Q: What are the target and the starting design?

A: The target is asparaginyl-tRNA synthetase from Perkinsus olseni, possibly just one domain of it: MTSLRLITSKTLEVPTLKVQIAAKLANTPLTCENSGSAKVLELFNPSTATAPTARYTGPVLRYISRLHADNSVPDQKSLGQAASIDSWLDFAELELSPVESGLAMLEEHLKTHTFLSGDYFSIADASVVTSLVAGLTSEADL

The starting design is a 63-residue minibinder: MSESRRRPPRTPDEFVEQVRDALGDFIPDAGWEEMRRRSRGHRPGSLEAWLIPARILLAAQRA

This is the structural model for those sequences.
């Protein structure tokens, strides 16, 4: 009945988009609330928790990605694929900031893969694509 | 196509459809037609193919 609450701000538009896509993939309702002063994302469980369940983009994405831990969408990807998705989430936050830093590695990986982890679109792809958007917004001519 | 959960896309159109399943709420319908048109020039999943949805998402974010 209730949705997760994401506290965000104008300066966090790209991180917010990543979380919105992740919540869509997890089929999890999400309400975004703009704070004029927020400098990092904060995620709150449903209702009125007084402390955030997660802070920062990576931990928020990981929390949402783990909401599918039940067997309604069993992880037919091995434990290794779950670790691979986690690794790509970190890649997007650490190696694509700035985007130029990670493009060579990303291009090399995509020579032999269509999607980053597994055979179809996952939260790893959503995070990386959104980071590419951030690079284009910051002056890339791509 | 809808039956194979472990089959990578073999064509640009299949690639776009899998991207649409994930990003459909974030890109208007006109963006999907542009994505299909532009993707036909690139191998599914290449960096060039991925830059197409990134650019279209940027345009939708700014609209």
């Amino acid at each position: 009945m209730t949705s997760l609450r994401l506290i965000t701000s104008k300066t966090l538009e790209v991180p917010t988009l990543k979380v919105q896509i992740a919540a869509k993939l997890a089929n999890t309702p999400l309400t975004c609330e703009n704070s004029g002063s927020a400098k990092v994302l904060e995620l709150f469980n449903p209702s009125t928790a007084t402390a955030p369940t997660a802070r920062y983009t990576g931990p928020v994405l990981r929390y949402i990605s783990r909401l599918h831990a039940d067997n309604s969408v069993p992880d037919q990807k091995s434990l290794g694929q779950a670790a691979s998705i986690d690794s790509w989430l970190d890649f997007a936050e650490l190696e694509l900031s700035p985007v130029e830093s990670g493009l060579a590695m990303l291009e090399e990986h995509l020579k032999t893969h269509t999607f980053l982890s597994g055979d179809y679109f996952s939260i790893a792809d959503a995070s990386v694509v959104t980071s590419l958007v951030a690079g284009l917004t910051s002056e890339a001519d791509l | 196509m809808s039956e194979s959960r472990r089959r990578p896309p073999r064509t640009p159109d299949e690639f776009v459809e899998q991207v649409r399943d994930a990003l459909g709420d974030f890109i208007p319908d006109a963006g999907w037609e542009e994505m299909r048109r532009r993707s036909r020039g690139h191998r599914p999943g290449s960096l060039e193919a991925w830059l197409i949805p990134a650019r279209i998402l940027l345009a939708a974010q700014r609209a």

The structures here, and every effect on binding, come from computational prediction rather than measurement.

Q: How does the binder sit?

A: Its third helix lays Leu47, Trp50, Ala54, Leu57 and Leu58 along a largely hydrophobic target surface that includes Leu110, Val129, Leu132, Val133 and Leu136. Its first helix meets the target loop carrying Phe115 and Phe121, and the binder's Phe26 reaches the target helix running through Leu17 and Lys24.

Q: What happens when the binder's Ala54, in the third helix, is changed to Leu?

A: Computed binding goes down. Alanine's methyl group rests against the target's Leu132, and with leucine there the binder cannot be placed reliably. The helices probably lie too close for a larger side chain, even a hydrophobic one. The starting design stays.

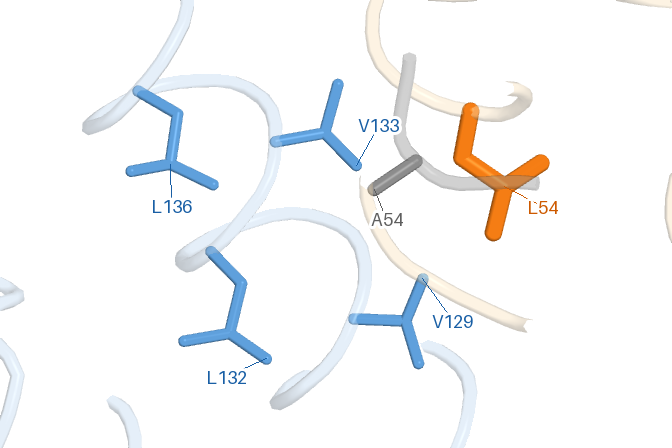
Ala54 to Leu near the target's Val129, Leu132, Val133 and Leu136, with the old side chain gray, the new one orange and target residues blue. Only one of the repeated predictions is pictured each time, with dashes for its possible hydrogen bonds; the description keeps to bonds found in a majority of the models.

Q: What about Trp50 to Gln, one turn earlier?

A: The modelled interaction gets much weaker. Tryptophan touches the target's Leu110, Phe115, Phe121, Asp125 and Val129, and hydrogen-bonds to the backbone of Thr114. The mutant has no dependable predicted position. Glutamine can donate a hydrogen bond too, but presumably cannot replace the broad ring that fills this site.

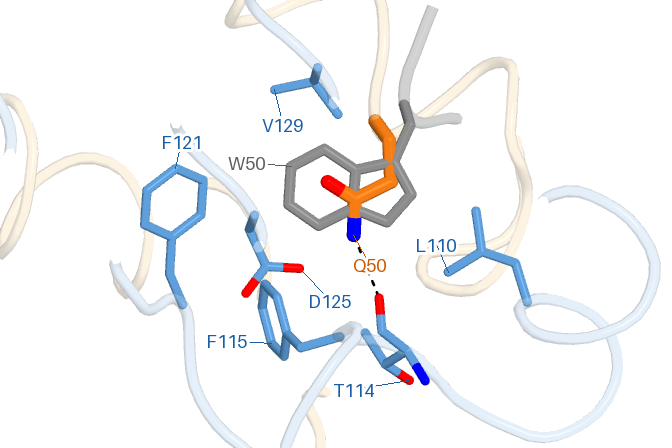
Trp50 to Gln among the target's Leu110, Thr114, Phe115, Phe121, Asp125 and Val129.

Q: And Leu58 to Arg, further along that helix?

A: The prediction is essentially unchanged. Leucine lies against the target's Val133, Leu136 and Thr137, and arginine keeps the first two contacts. Its hydrocarbon stem may stand in for leucine while the charged tip stays in water. Leu58 is retained.

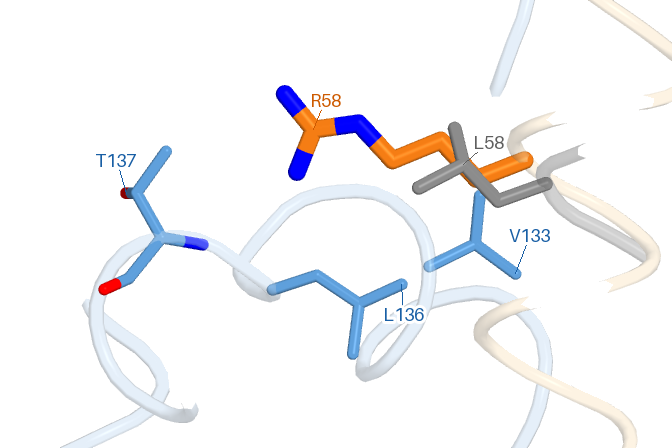
Leu58 to Arg beside the target's Val133, Leu136 and Thr137.

Q: How does Leu47 to His fare, near the start of the helix?

A: It comes out behind in the prediction. Leucine nestles against the target's Leu106, Glu107 and Leu110, whereas histidine leaves the binder's placement uncertain. A flat, polar ring is probably a poor partner for those two leucines. The starting design is still the best design so far.

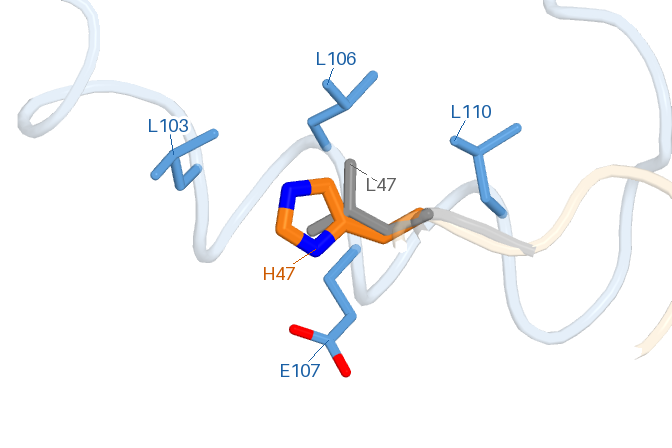
Leu47 to His with the target's Leu103, Leu106, Glu107 and Leu110.

Q: What does Gln18 to Arg do in the first helix?

A: It is predicted to boost binding. Glutamine touches the target's Phe115. Arginine keeps that contact and adds a hydrogen bond to the backbone of Asp119, which its long reach and several donor groups suit. That bond may explain the gain, although the binder's Phe15 and Leu47 lose contact with the target's Phe115 and Leu110, respectively. This mutant becomes the best design so far.

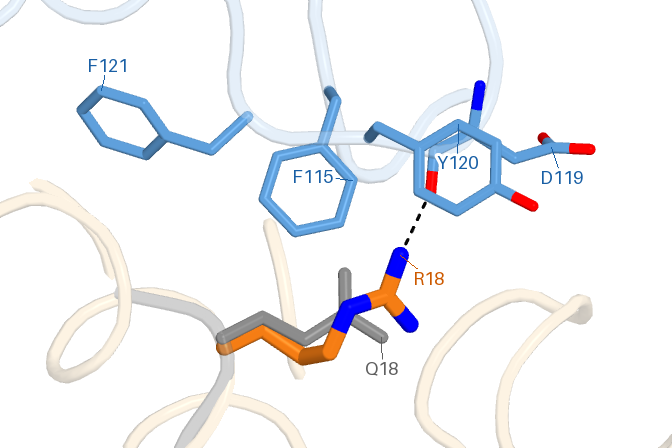
Gln18 to Arg by the target's Phe115, Asp119, Tyr120 and Phe121.

Q: What of Ala22 to Lys in the first helix, together with Met35 to Phe in the second?

A: The pair ranks higher, and both mutations are carried forward. Alanine touches only the target's Phe121, while lysine also reaches Leu25, plausibly with its long nonpolar stem. Neither methionine nor phenylalanine at binder position 35 makes lasting contact with the target, though an effect on the binder's fold is possible. Since they arrive together, neither mutation can be given the credit.

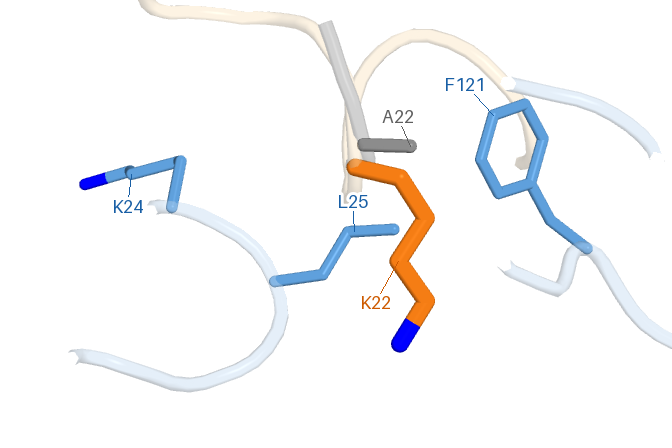
Ala22 to Lys near the target's Lys24, Leu25 and Phe121.

Q: On that background, how does Trp50 to Arg do?

A: Computed binding drops sharply, so tryptophan stays. With arginine in place of the ring that spans the target's Leu110, Phe115, Phe121 and Val129, no trustworthy arrangement emerges. Arginine is large and donates hydrogen bonds, but like glutamine it probably brings too much polarity and too little ring surface to this pocket.

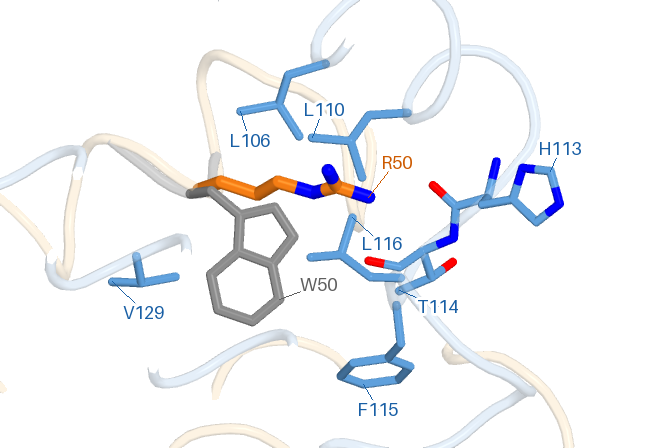
Trp50 to Arg, laid onto the earlier design's pose, with the target's Leu106, Leu110, His113, Thr114, Phe115, Leu116 and Val129.

Q: And Ser46 to Asn, in the loop before the third helix?

A: The mutant ranks about level with the best design so far and is not adopted. Both side chains only graze the target's Leu110, so exchanging one small polar group for another seems to matter little here.

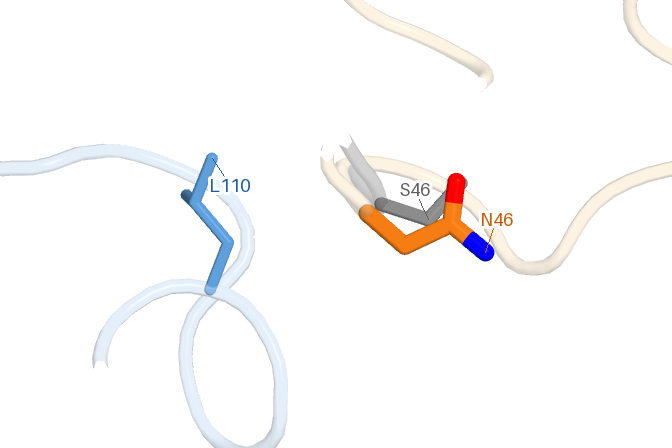
Ser46 to Asn next to the target's Leu110.

Q: What happens with Gln61 to Leu, near the end of the third helix?

A: The modelled interaction gets stronger, and Leu61 is kept. Glutamine contacts the target's Leu17, while leucine lies against Glu13 instead, presumably along its nonpolar portion. Leucine also favors helices and sheds water more easily than an amide. Either could help, as the switch of partners alone does not explain the gain.

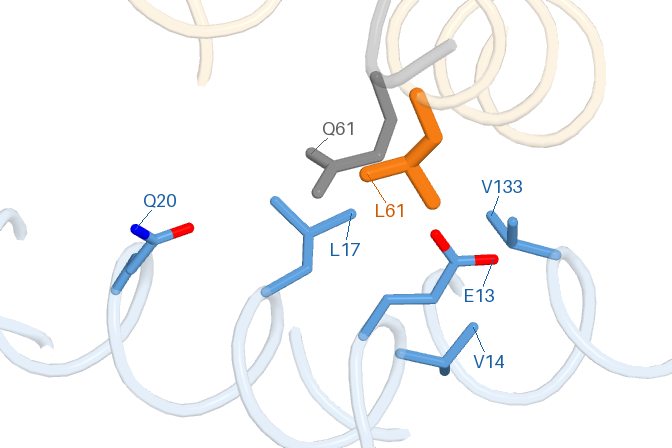
Gln61 to Leu amid the target's Glu13, Val14, Leu17, Gln20 and Val133.

Q: With Leu61 in place, what does Trp50 to Arg do?

A: It again falls far behind in the prediction, with no reliable placement, and is dropped. The gain at the helix's far end apparently cannot make up for removing tryptophan's hydrophobic contacts and its hydrogen bond to the target's Thr114 backbone.

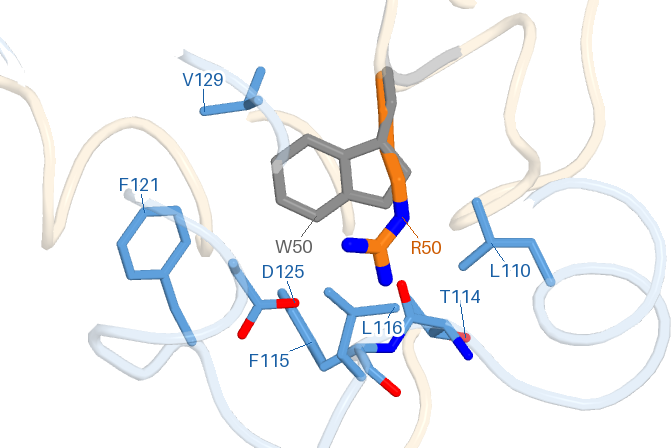
Trp50 to Arg, laid onto the earlier design's pose, with the target's Leu110, Thr114, Phe115, Leu116, Phe121, Asp125 and Val129.

Q: How about Pro53 to Leu, in the middle of the third helix?

A: Computed binding goes up. Proline only brushes the target's Val129, whereas leucine settles against it. Leucine also supplies the backbone NH that proline lacks, which may steady the helix. The salt bridge between the binder's Asp25 and the target's Lys24 disappears, yet this mutant becomes the best design so far.

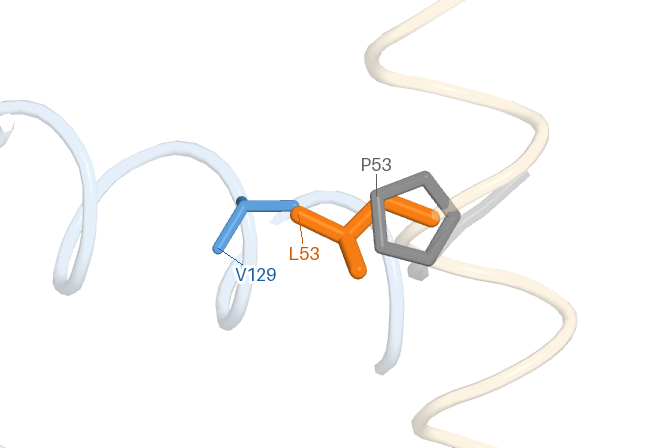
Pro53 to Leu beside the target's Val129.

Q: And Phe26 to Gly, in the loop after the first helix?

A: That is predicted to diminish binding greatly. The phenyl ring covers the target's Leu17, Gln20, Ile21 and Lys24, while glycine manages only a faint contact with Lys24. Removing the side chain likely uncovers this patch and may loosen the loop as well. Phe26 stays.

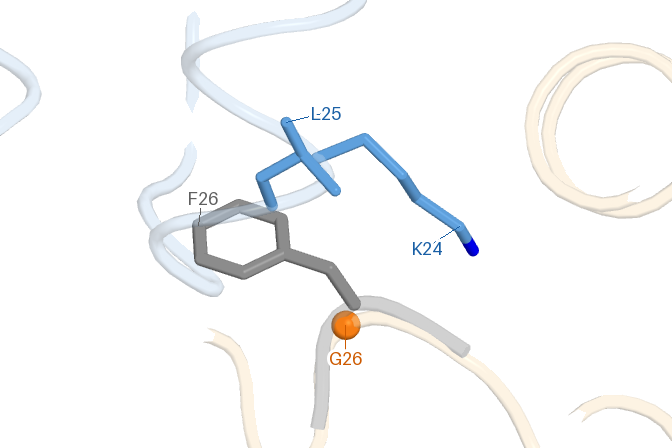
Phe26 to Gly, with the old binder laid onto the new pose, near the target's Lys24 and Leu25.

Q: What about Pro8 to Asp in the opening loop, combined with Ala54 to His?

A: The mutant ranks far lower and is set aside. Proline touches the target's Asp119, and alanine now touches both Leu132 and Val133, but the mutant's position is unresolved. Aspartate could repel Asp119, and histidine could crowd the site as leucine seems to. Their shares of the loss cannot be separated.

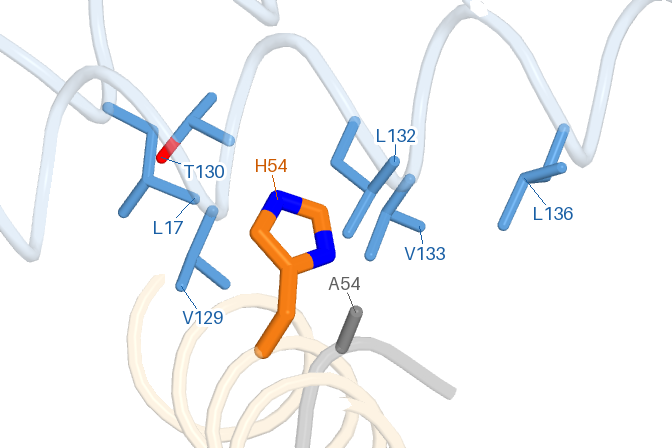
Ala54 to His among the target's Leu17, Val129, Thr130, Leu132, Val133 and Leu136.

Q: And Arg43 to Asp, in the loop before the third helix, with Ala54 to Ile?

A: The modelled interaction is much weaker, and neither mutation is kept. Arginine hydrogen-bonds to the backbone of the target's Leu110 and leans on Lys111, while alanine fits against Leu132 and Val133. The mutant has no credible placement. Aspartate's short, negative side chain cannot donate that bond, and branched isoleucine may be too bulky, so either or both could be responsible.

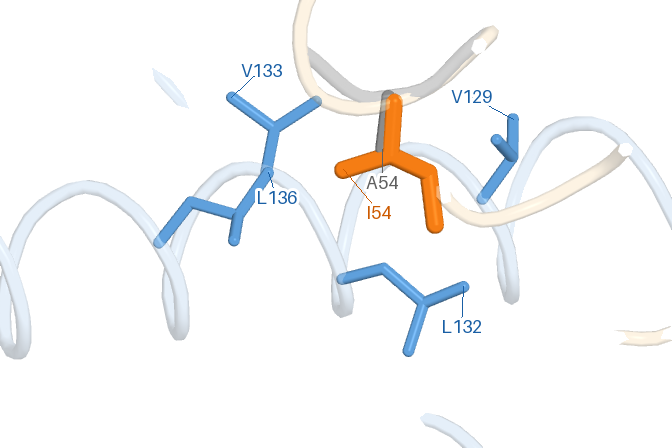
Ala54 to Ile, laid onto the earlier design's pose, with the target's Val129, Leu132, Val133 and Leu136.

Q: What does Arg62 to Gln do, at the tip of the third helix?

A: Computed binding holds roughly steady. Arginine forms a salt bridge with the target's Glu13, and glutamine makes no persistent contact. A charge pair at the rim, competing with water, may contribute little. The best design so far keeps Arg62.

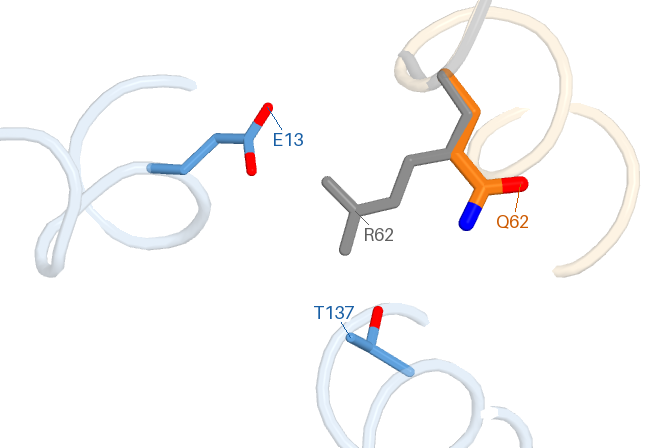
Arg62 to Gln near the target's Glu13 and Thr137.

Q: How do Glu3 to Ile in the opening loop and Leu51 to Val in the third helix fare together?

A: They come out about even in the prediction and are not carried forward. Isoleucine loses glutamate's contact with the target's Tyr120. The shorter valine only skims the target's Leu132 and Leu142, where leucine sits against Leu132. Both original contacts may be minor, though opposing effects could cancel.

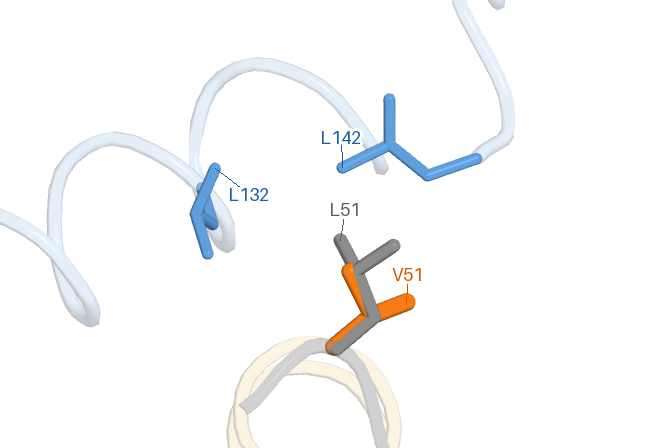
Leu51 to Val by the target's Leu132 and Leu142.

Q: And Pro44 to Thr, in the loop before the third helix?

A: The ranking hardly moves, so proline remains. Either residue makes only glancing contact with the target's Thr114. The binder's Phe15 loses touch with Thr114, and its Arg43 with the target's Lys111, which suggests some tolerance along this edge.

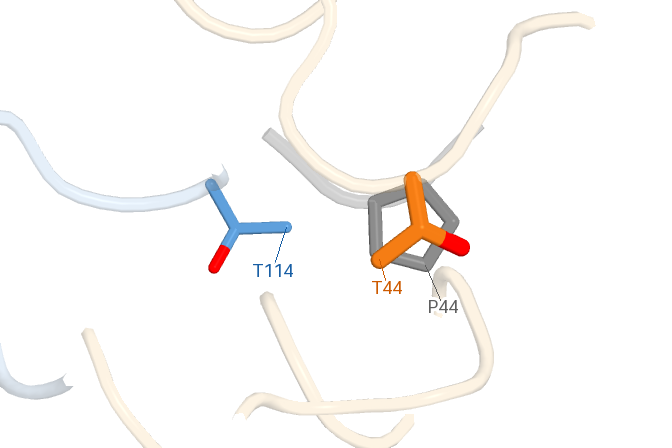
Pro44 to Thr next to the target's Thr114.

Q: What happens with Arg43 to Lys, paired with Leu57 to Ala in the third helix?

A: Computed binding goes down, and both are discarded. Lysine hydrogen-bonds to the backbone of the target's Lys111, replacing arginine's bond to Leu110. Alanine scarcely reaches the target's Val133, which leucine contacts well. The binder's Leu61 also loses the target's Glu13, while its Asp25 regains the salt bridge with Lys24. Thinner hydrophobic contact is a plausible cause, but neither mutation is tested alone.

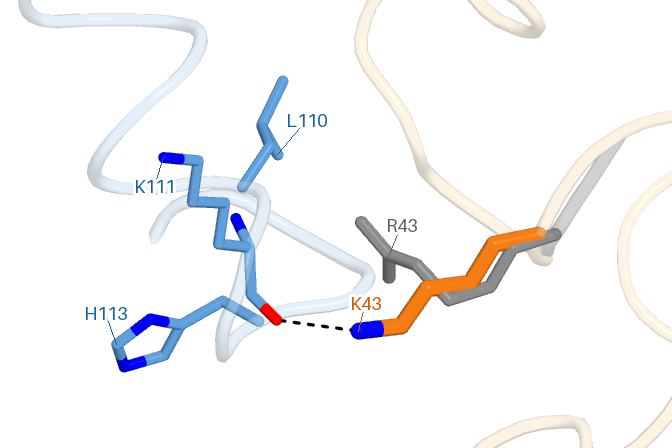
Arg43 to Lys with the target's Leu110, Lys111 and His113.

Q: Which design is best overall?

A: The one carrying Gln18 to Arg, Ala22 to Lys, Met35 to Phe, Pro53 to Leu and Gln61 to Leu. It ranks far above the start, and its interface is predicted with confidence: MSESRRRPPRTPDEFVERVRDKLGDFIPDAGWEEFRRRSRGHRPGSLEAWLILARILLAALRA

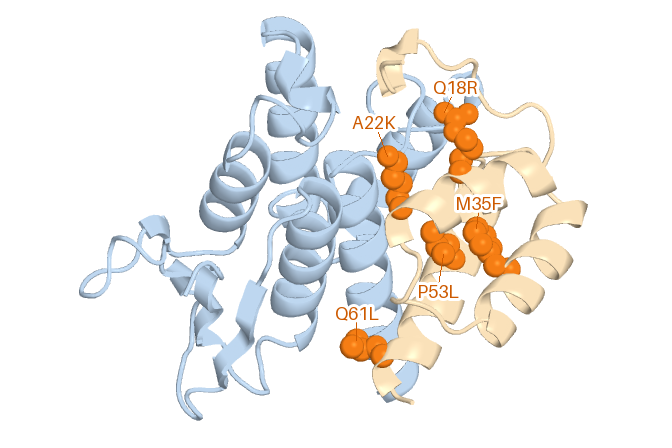
The whole final complex, with the target pale blue, the binder pale orange and side chains that differ from the start as orange spheres.

Q: What does this target want from a binder?

A: The predictions favor two aromatic anchors on the binder: Trp50, in the pocket around the target's Leu110, Phe115, Phe121 and Val129, and Phe26, over the target's Leu17 and Ile21. Along the binder's third helix they favor leucine at 47, 53 and 61, and small alanine at 54. Arg18 is preferred, probably for reaching the target's Asp119 backbone. Lys22 with Phe35, and keeping Arg43 and Leu57, have support only from paired mutations.

Binder positions 44, 46, 58 and 62 tolerate the substitutions tried, as do 3 and 51 together. For predicted binding, the things to avoid are polar replacements at 47 or 50, added bulk at 54, and stripping the ring from 26.